Q: The target is lysozyme inhibitor LprI family protein from Aliarcobacter, and the binder is a nanobody. Both chains are numbered sequentially from the first residue shown.
Target sequence: MNRNILILGFTFLIATSSYALDCENAMDTYSLKECAKIDYDKADKKLNKTYKQVMSLLDDEGKELLKKSQRAWITFRDLNAEFQSDSMRGGTGQGLIYTSILTEMTIEREKELSIKLNQ
Starting nanobody: QVQLVESGGGLVQAGGSLRLSCAASGFGSIIVYSRWYRQAPGKEREWVAAIYAFGRITYYADSVKGRFTISRDNAKNTVYLQMNSLKPEDTAVYYCNVLALVNPDQFQSYWGQGTQVTVSA

Predicted structure:
Amino acid sequence: MNRNILILGFTFLIATSSYALDCENAMDTYSLKECAKIDYDKADKKLNKTYKQVMSLLDDEGKELLKKSQRAWITFRDLNAEFQSDSMRGGTGQGLIYTSILTEMTIEREKELSIKLNQ
Amino acid sequence: QVQLVESGGGLVQAGGSLRLSCAASGFGSIIVYSRWYRQAPGKEREWVAAIYAFGRITYYADSVKGRFTISRDNAKNTVYLQMNSLKPEDTAVYYCNVLALVNPDQFQSYWGQGTQVTVSA
């Protein structure tokens, strides 16, 4: 039946639920960049949560110091990621390296701030 | 000239531990991912663990989560797999895989020769 061809096409769509991004085994540029963004987003969300928690523990002067330090850190983070990815300038791999550096720095910043929560 | 050398395999009793190493040499490129795979006789190769080269983000197959730990030493260009609470079903040849960015637009996958892990009951 000609509707079996549509079912096969719809079967491909049903199979897309098993086409979920496989970051553990990713080896192509598209998958690697998407996985790097997912990892960055997770690290960024965790840092923002920790930042808010630390902020809530501080008096007004401490809050201002944390705000200033975080702004300076963001500027440094972005410039450092640009510098560390420059060897891949002009290629699609540059963005992957850039995002990966952002993620690493964000994880480390979260750990650094989280020390305040255990004091 | 690019070489991945696994070591640390062997025979161990159930409940024991082993630490696998994967030393990379001959690389002039940026390593993006380091991964461990394993293959038991008559089975397809399966993924075990991965570590992101720039971050501390690690991934584990459900079958090894909580028992295995992947780590790396950038100074030695070496990736480790600490395997604790080993079970007979962990018996396999373990392969190191490295995904490298060899130029701005090209990724290359490299495999080691494998190291045998045998877990006796």
No laboratory affinity measurements support what follows: the structures and the outcomes are all computed. The first swap is Y52R, in CDR2. What does Y52 do, and what happens when it changes?

A: Y52 packs against the target's A36 and hydrogen-bonds to its S100. The Y52R design is a better predicted binder than the starting sequence, so R52 joins the parent sequence. R52 keeps the hydrogen bond to S100 and adds a salt bridge with the target's D39. The likely reason is charge: a positive side chain now faces an acidic one, where tyrosine offered none.

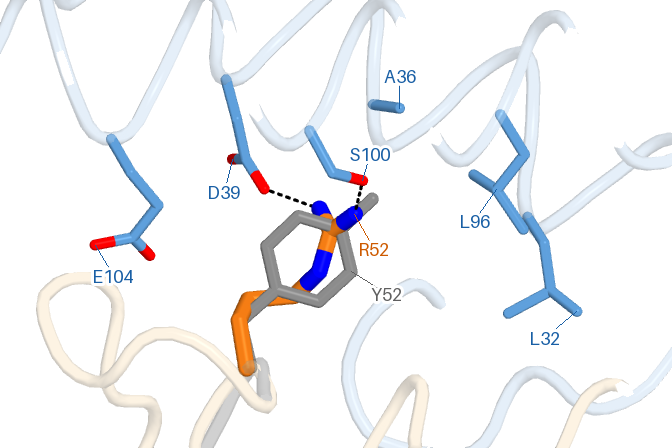
Y52R in close-up, with the old side chain in gray, the new one in orange and the target's residues, including A36, D39 and S100, in blue. Dashes in these pictures mark polar contacts in a single prediction; the text follows the consensus of the predictions, so the two can differ.

Q: Next, three swaps go in together: I30A/Y33S in CDR1 and P104I in CDR3. What is at stake?

A: I30 packs on the target's M88 and I97, and Y33 on its L32. P104 packs on M88, while its backbone hydrogen-bonds with the backbone of T92 and G93. The triple design ranks lower in the predictions, and the parent sequence stays as it was. The model gives no dependable placement for the new side chains, so the contacts can't explain the drop. Two of the swaps trim hydrophobic or aromatic bulk, which may contribute, but nothing here separates the three.

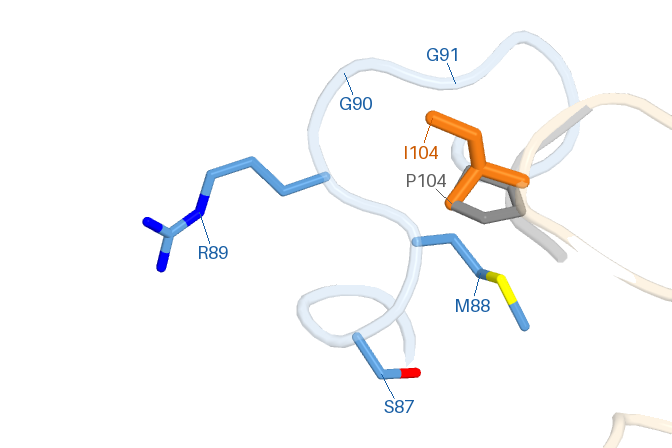
P104I in close-up, beside the target's loop residues S87, M88, R89, G90 and G91.

Q: Another trio follows: F54I/I57V in CDR2 and F107V in CDR3. What do the old residues touch?

A: F54 packs on the target's I101 and E104, I57 on D39, T103 and I107, and F107 on T29, L32 and L96. This design scores above its parent in the predictions, and all three swaps are carried forward. I54 now packs on I97, S100 and I101, and V107 on M27, T29 and L32, while V57 makes only light contact. Elsewhere, the side chain of Y37 gains a hydrogen bond to the backbone of E24. The smaller side chains may fit these mostly greasy surfaces more closely, though the gain belongs to the trio and can't be assigned to any one swap.

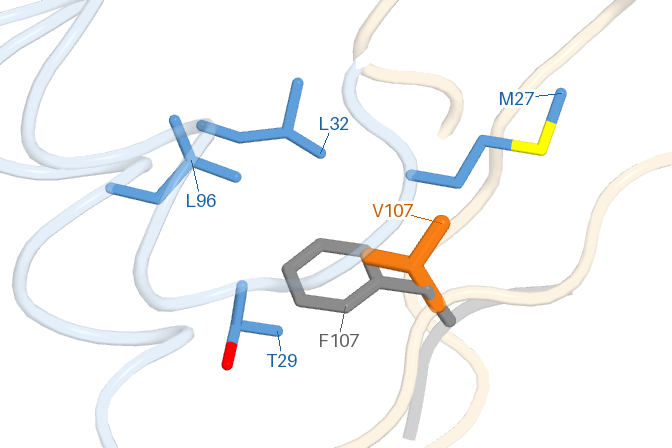
F107V in close-up, with the target's M27, T29, L32 and L96.

Q: What if V107 becomes the longer M107?

A: V107 packs on the target's M27, T29 and L32. V107M is predicted to bind about as well as the parent sequence, which therefore stands. M107 only grazes those residues and L96, and Y37 loses its hydrogen bond to the backbone of E24, while I54 picks up packing on E104. Both side chains are hydrophobic, which may be why the change costs so little.

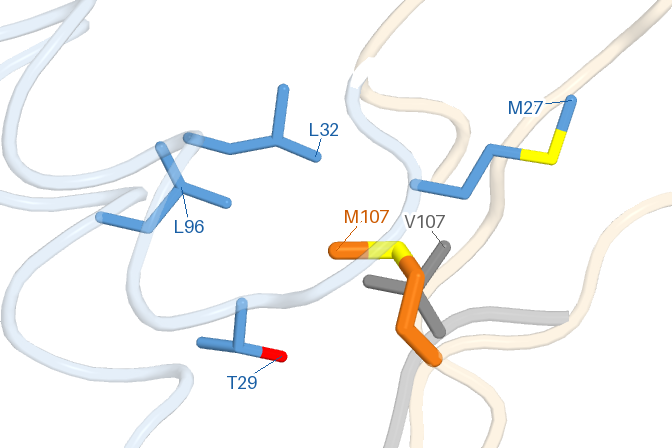
V107M in close-up, with the target's M27, T29, L32 and L96.

Q: And the same kind of swap at another CDR3 position, L101M?

A: L101 packs on the target's M88, G93 and I97. The prediction barely moves, and L101 stays. M101 still packs on M88 and G93 but trades I97 for T29. One hydrophobic side chain replaces another of similar size, so a near-tie is unsurprising.

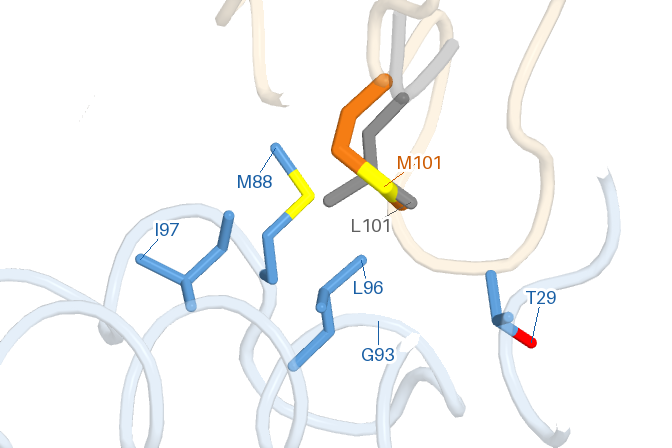
L101M in close-up, with the target's T29, M88, G93, L96 and I97.

Q: D105N removes a negative charge from CDR3. Does that charge matter?

A: D105 packs on the target's G91, and its side chain hydrogen-bonds to the backbone of T92. D105N comes out level with the parent sequence in the predictions and is not adopted. N105 loses the packing on G91 but keeps the hydrogen bond to T92. Asparagine is polar without being charged, so the hydrogen bond probably matters more here than the charge.

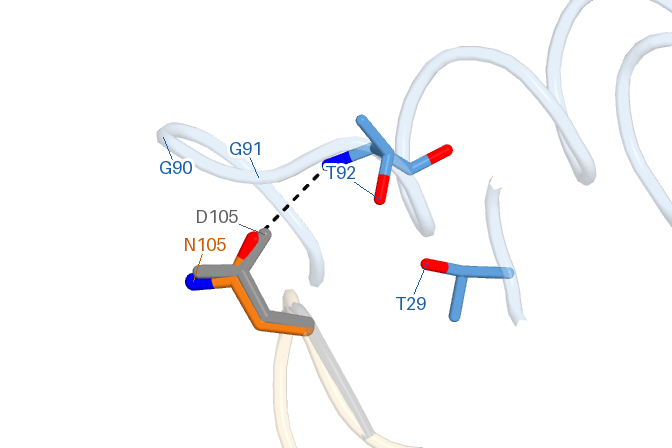
D105N in close-up, with the target's T29, G90, G91 and T92.

Q: Now Q106G/V107R, neighbors in CDR3. What are they giving up?

A: Q106 only brushes the target's T29, whereas V107 packs on M27, T29 and L32. The double swap is predicted to weaken binding, so the parent sequence is kept. R107 does find partners: its side chain hydrogen-bonds to T29 and to the backbone of M27, and packs on D28. Yet V32 loses its packing on L96, and Y37 its hydrogen bond to the backbone of E24. A charged side chain probably suits this partly greasy spot poorly, though Q106G could share the blame.

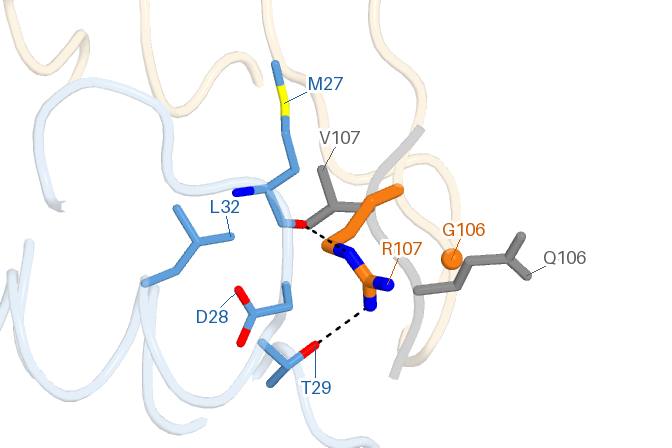
Q106G/V107R in close-up, with the target's M27, D28, T29 and L32.

Q: Three polar or charged residues change next: R35N in CDR1, R52M in CDR2 and D105N in CDR3. What does each one hold?

A: The side chain of R35 hydrogen-bonds to the backbone of the target's E24 and A26, and packs on N25. R52 forms a salt bridge with D39, hydrogen-bonds to the backbone of C35 and packs on A36. D105 holds the backbone of T92 and packs on G91. The triple design is a poorer predicted binder and is set aside. N35 has no steady contact with the target, M52 packs on S100 and E104 instead, and the whole pose shifts. Since D105N alone is neutral, the loss of the two arginines looks the likelier cause, but this design doesn't separate them.

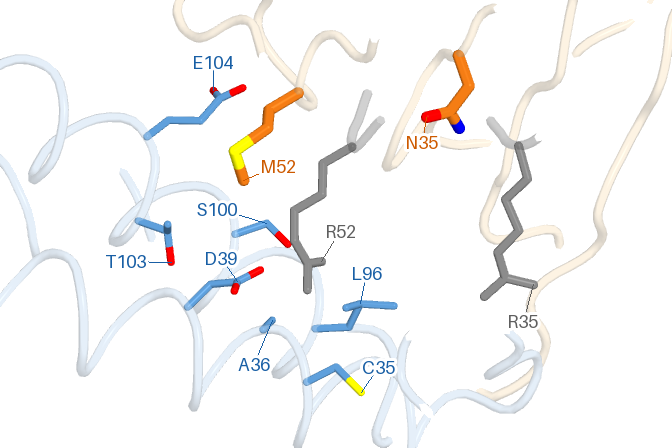
R35N/R52M in close-up, with target residues including C35, A36, D39, S100 and E104.

Q: What about N97D, in CDR3?

A: N97 makes only a glancing contact with the target's M27. The swap leaves predicted binding essentially unchanged, and N97 remains. D97 has no steady contact. The old residue did little at the interface, so there was probably little to lose.

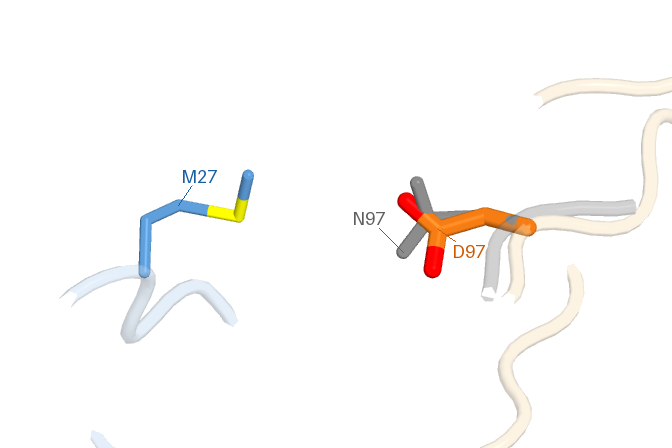
N97D in close-up, with the target's M27.

Q: V32F puts an aromatic ring in CDR1. What does V32 do?

A: It packs on the target's L96. V32F is computed to be unfavorable, so V32 stays. F32 still packs on L96, while V107 loses its packing on M27. The larger ring may disturb its surroundings, but the contacts alone don't settle the matter.

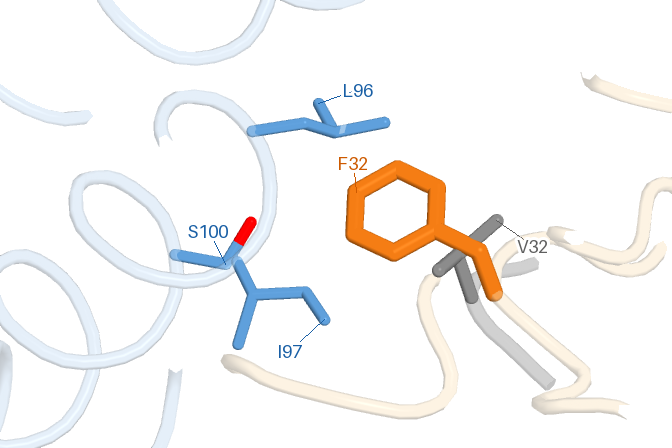
V32F in close-up, with the target's L96, I97 and S100.

Q: Y59N goes the other way, removing a ring from CDR2. What does Y59 contribute?

A: Y59 both packs on and hydrogen-bonds to the target's D39. Without it, the design ranks about level with the parent sequence, which is retained. N59 scarcely reaches D39, though V57 now packs there. R52 also holds D39 through its salt bridge, which may soften the loss.

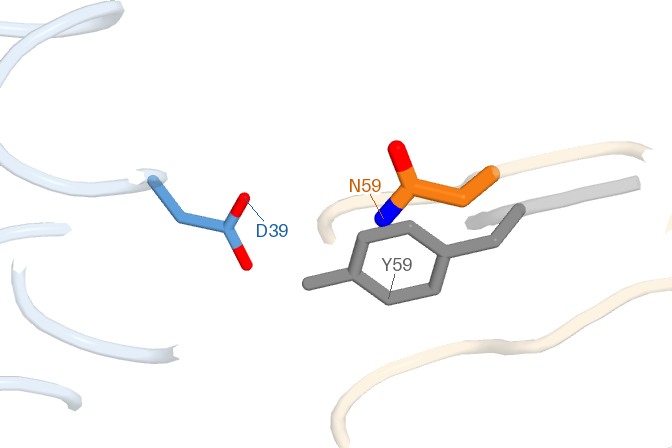
Y59N in close-up, with the target's D39.

Q: Then R52G tests that arginine by itself. What goes with it?

A: At stake are the salt bridge with the target's D39, the hydrogen bond to the backbone of C35 and the packing on A36. R52G scores below the parent sequence in the predictions, so R52 is kept. G52 only skims E104. The backbones of A53 and I54 gain hydrogen bonds to E104, but I54 gives up its packing on I97 and S100. Glycine has no side chain to replace the lost charge pairing, the most likely reason for the drop.

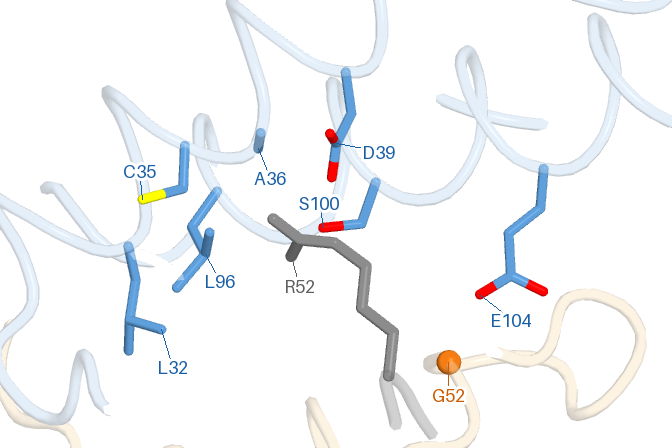
R52G in close-up, with target residues including C35, A36, D39, S100 and E104.

Q: Two glycines change next, G28N in CDR1 and G55S in CDR2. Do they touch the target?

A: G28 has no steady contact, and G55 only skims the target's E104. Together the swaps are predicted to strengthen binding, and both enter the parent sequence. N28 still has no steady contact, but S55 packs on T103 and E104, and nearby R56 gains a salt bridge with E104. Serine's small polar side chain seems suited to this spot, so G55S is the more visible contributor, though the two were never separated.

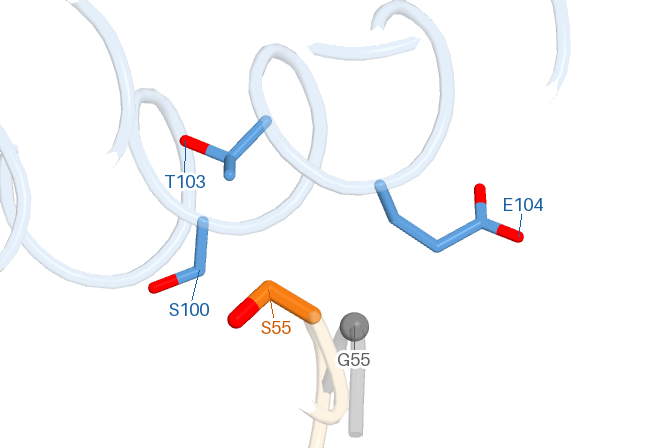
G55S in close-up, with the target's S100, T103 and E104.

Q: Y33A shrinks a CDR1 tyrosine to almost nothing. What does Y33 hold now?

A: Its side chain hydrogen-bonds to the backbone of the target's C23 and packs on L32. Even so, Y33A is a far better predicted binder, and A33 is carried forward. A33 makes no steady contact itself, but R35 now hydrogen-bonds to the backbone of C23 and V107 packs on M27 again. Removing the bulky ring may give these neighbors room, although the listed contacts don't account for so large a gain.

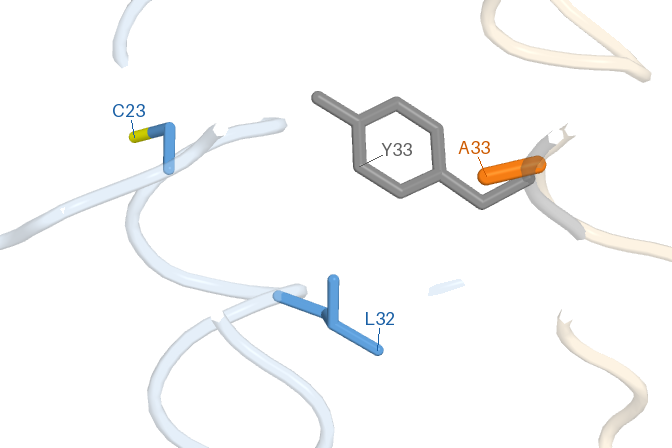
Y33A in close-up, with the target's C23 and L32.

Q: Does P104V disturb the CDR3 contact with the target's loop?

A: P104 packs on the target's M88, and its backbone pairs with that of T92 and G93. P104V is predicted to be on a par with the parent sequence, so P104 stays. V104 keeps all of those contacts and adds packing on G91. With the backbone bonds intact and a hydrophobic side chain still on M88, little of substance changes.

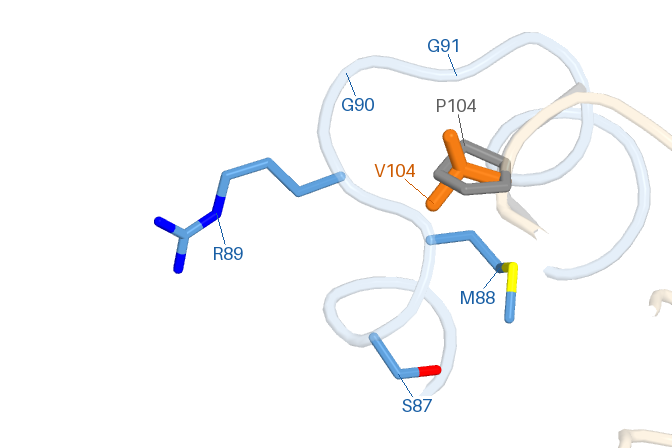
P104V in close-up, with the target's S87, M88, R89, G90 and G91.

Q: Last, S55D/R56W in CDR2 and N103Y in CDR3, all together. What do the old residues do?

A: S55 packs on the target's T103 and E104, R56 forms salt bridges with E104 and E108, and N103 only grazes M88. The triple design ranks far lower in the predictions and is not carried forward. Y103 packs on M88 and hydrogen-bonds to the backbone of R89, but W56 has no steady contact, and D55 sits against E104. Losing a positive charge and adding a negative one beside acidic residues is the likely problem, though the three swaps aren't separated.

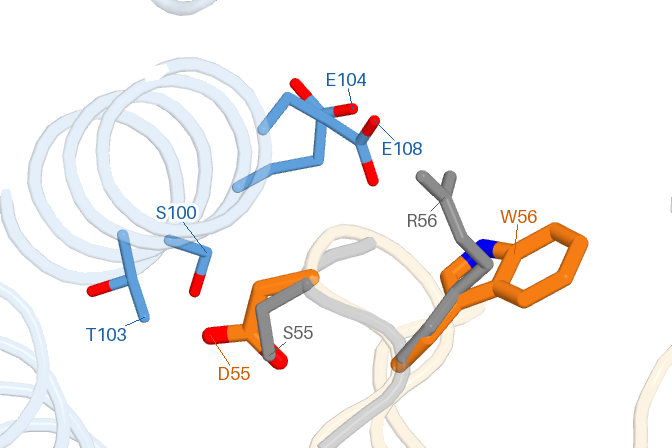
S55D/R56W in close-up, with the target's S100, T103, E104 and E108.

Q: Which design finishes on top?

A: The one carrying G28N, Y33A, Y52R, F54I, G55S, I57V and F107V, which is predicted to be far better than the starting sequence.
Final nanobody: QVQLVESGGGLVQAGGSLRLSCAASGFNSIIVASRWYRQAPGKEREWVAAIRAISRVTYYADSVKGRFTISRDNAKNTVYLQMNSLKPEDTAVYYCNVLALVNPDQVQSYWGQGTQVTVSA

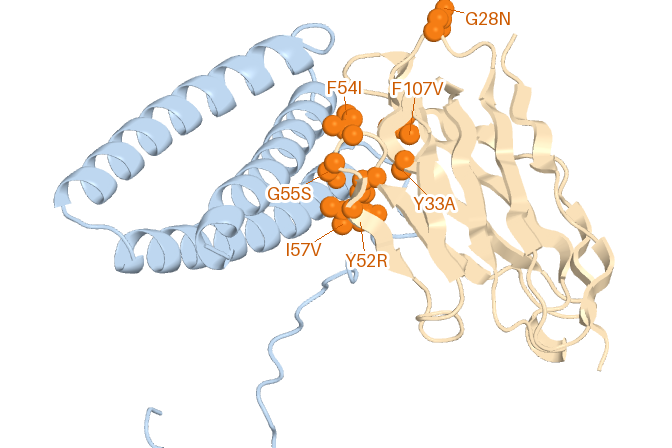
The whole final complex, with the target in pale blue, the binder in pale orange and the side chains that differ from the start as orange spheres.

Q: So what does this target want from a binder?

A: The predictions favor positive charge in CDR2 facing the target's acidic helix residues. R52 pairs with D39, and losing it alone is unfavorable; R56 pairs with E104 and E108, though it was only replaced alongside other swaps. Position 55 appears to suit a small polar residue, and an acidic one there is best avoided.

They also favor modest hydrophobic side chains against the greasy patches: V32 on L96, I54 on I97 and I101, L101 on M88 and I97, and V107 on M27 and L32. Methionine is tolerated at 101 and 107, but phenylalanine at 32 is not favored, and arginine at 107 looks risky. At 33, alanine is strongly preferred to tyrosine.

Hydrogen bonds to the target's backbone matter too. R35 reaches the loop at C23, E24 and A26 and looks worth keeping, though it was never tested alone. Position 105 needs a side chain that can hydrogen-bond to T92, and either aspartate or asparagine serves. At 104, proline and valine both preserve the backbone pairing with T92 and G93. Positions 59 and 97 each tolerate the one swap tried there, so they leave more freedom for change.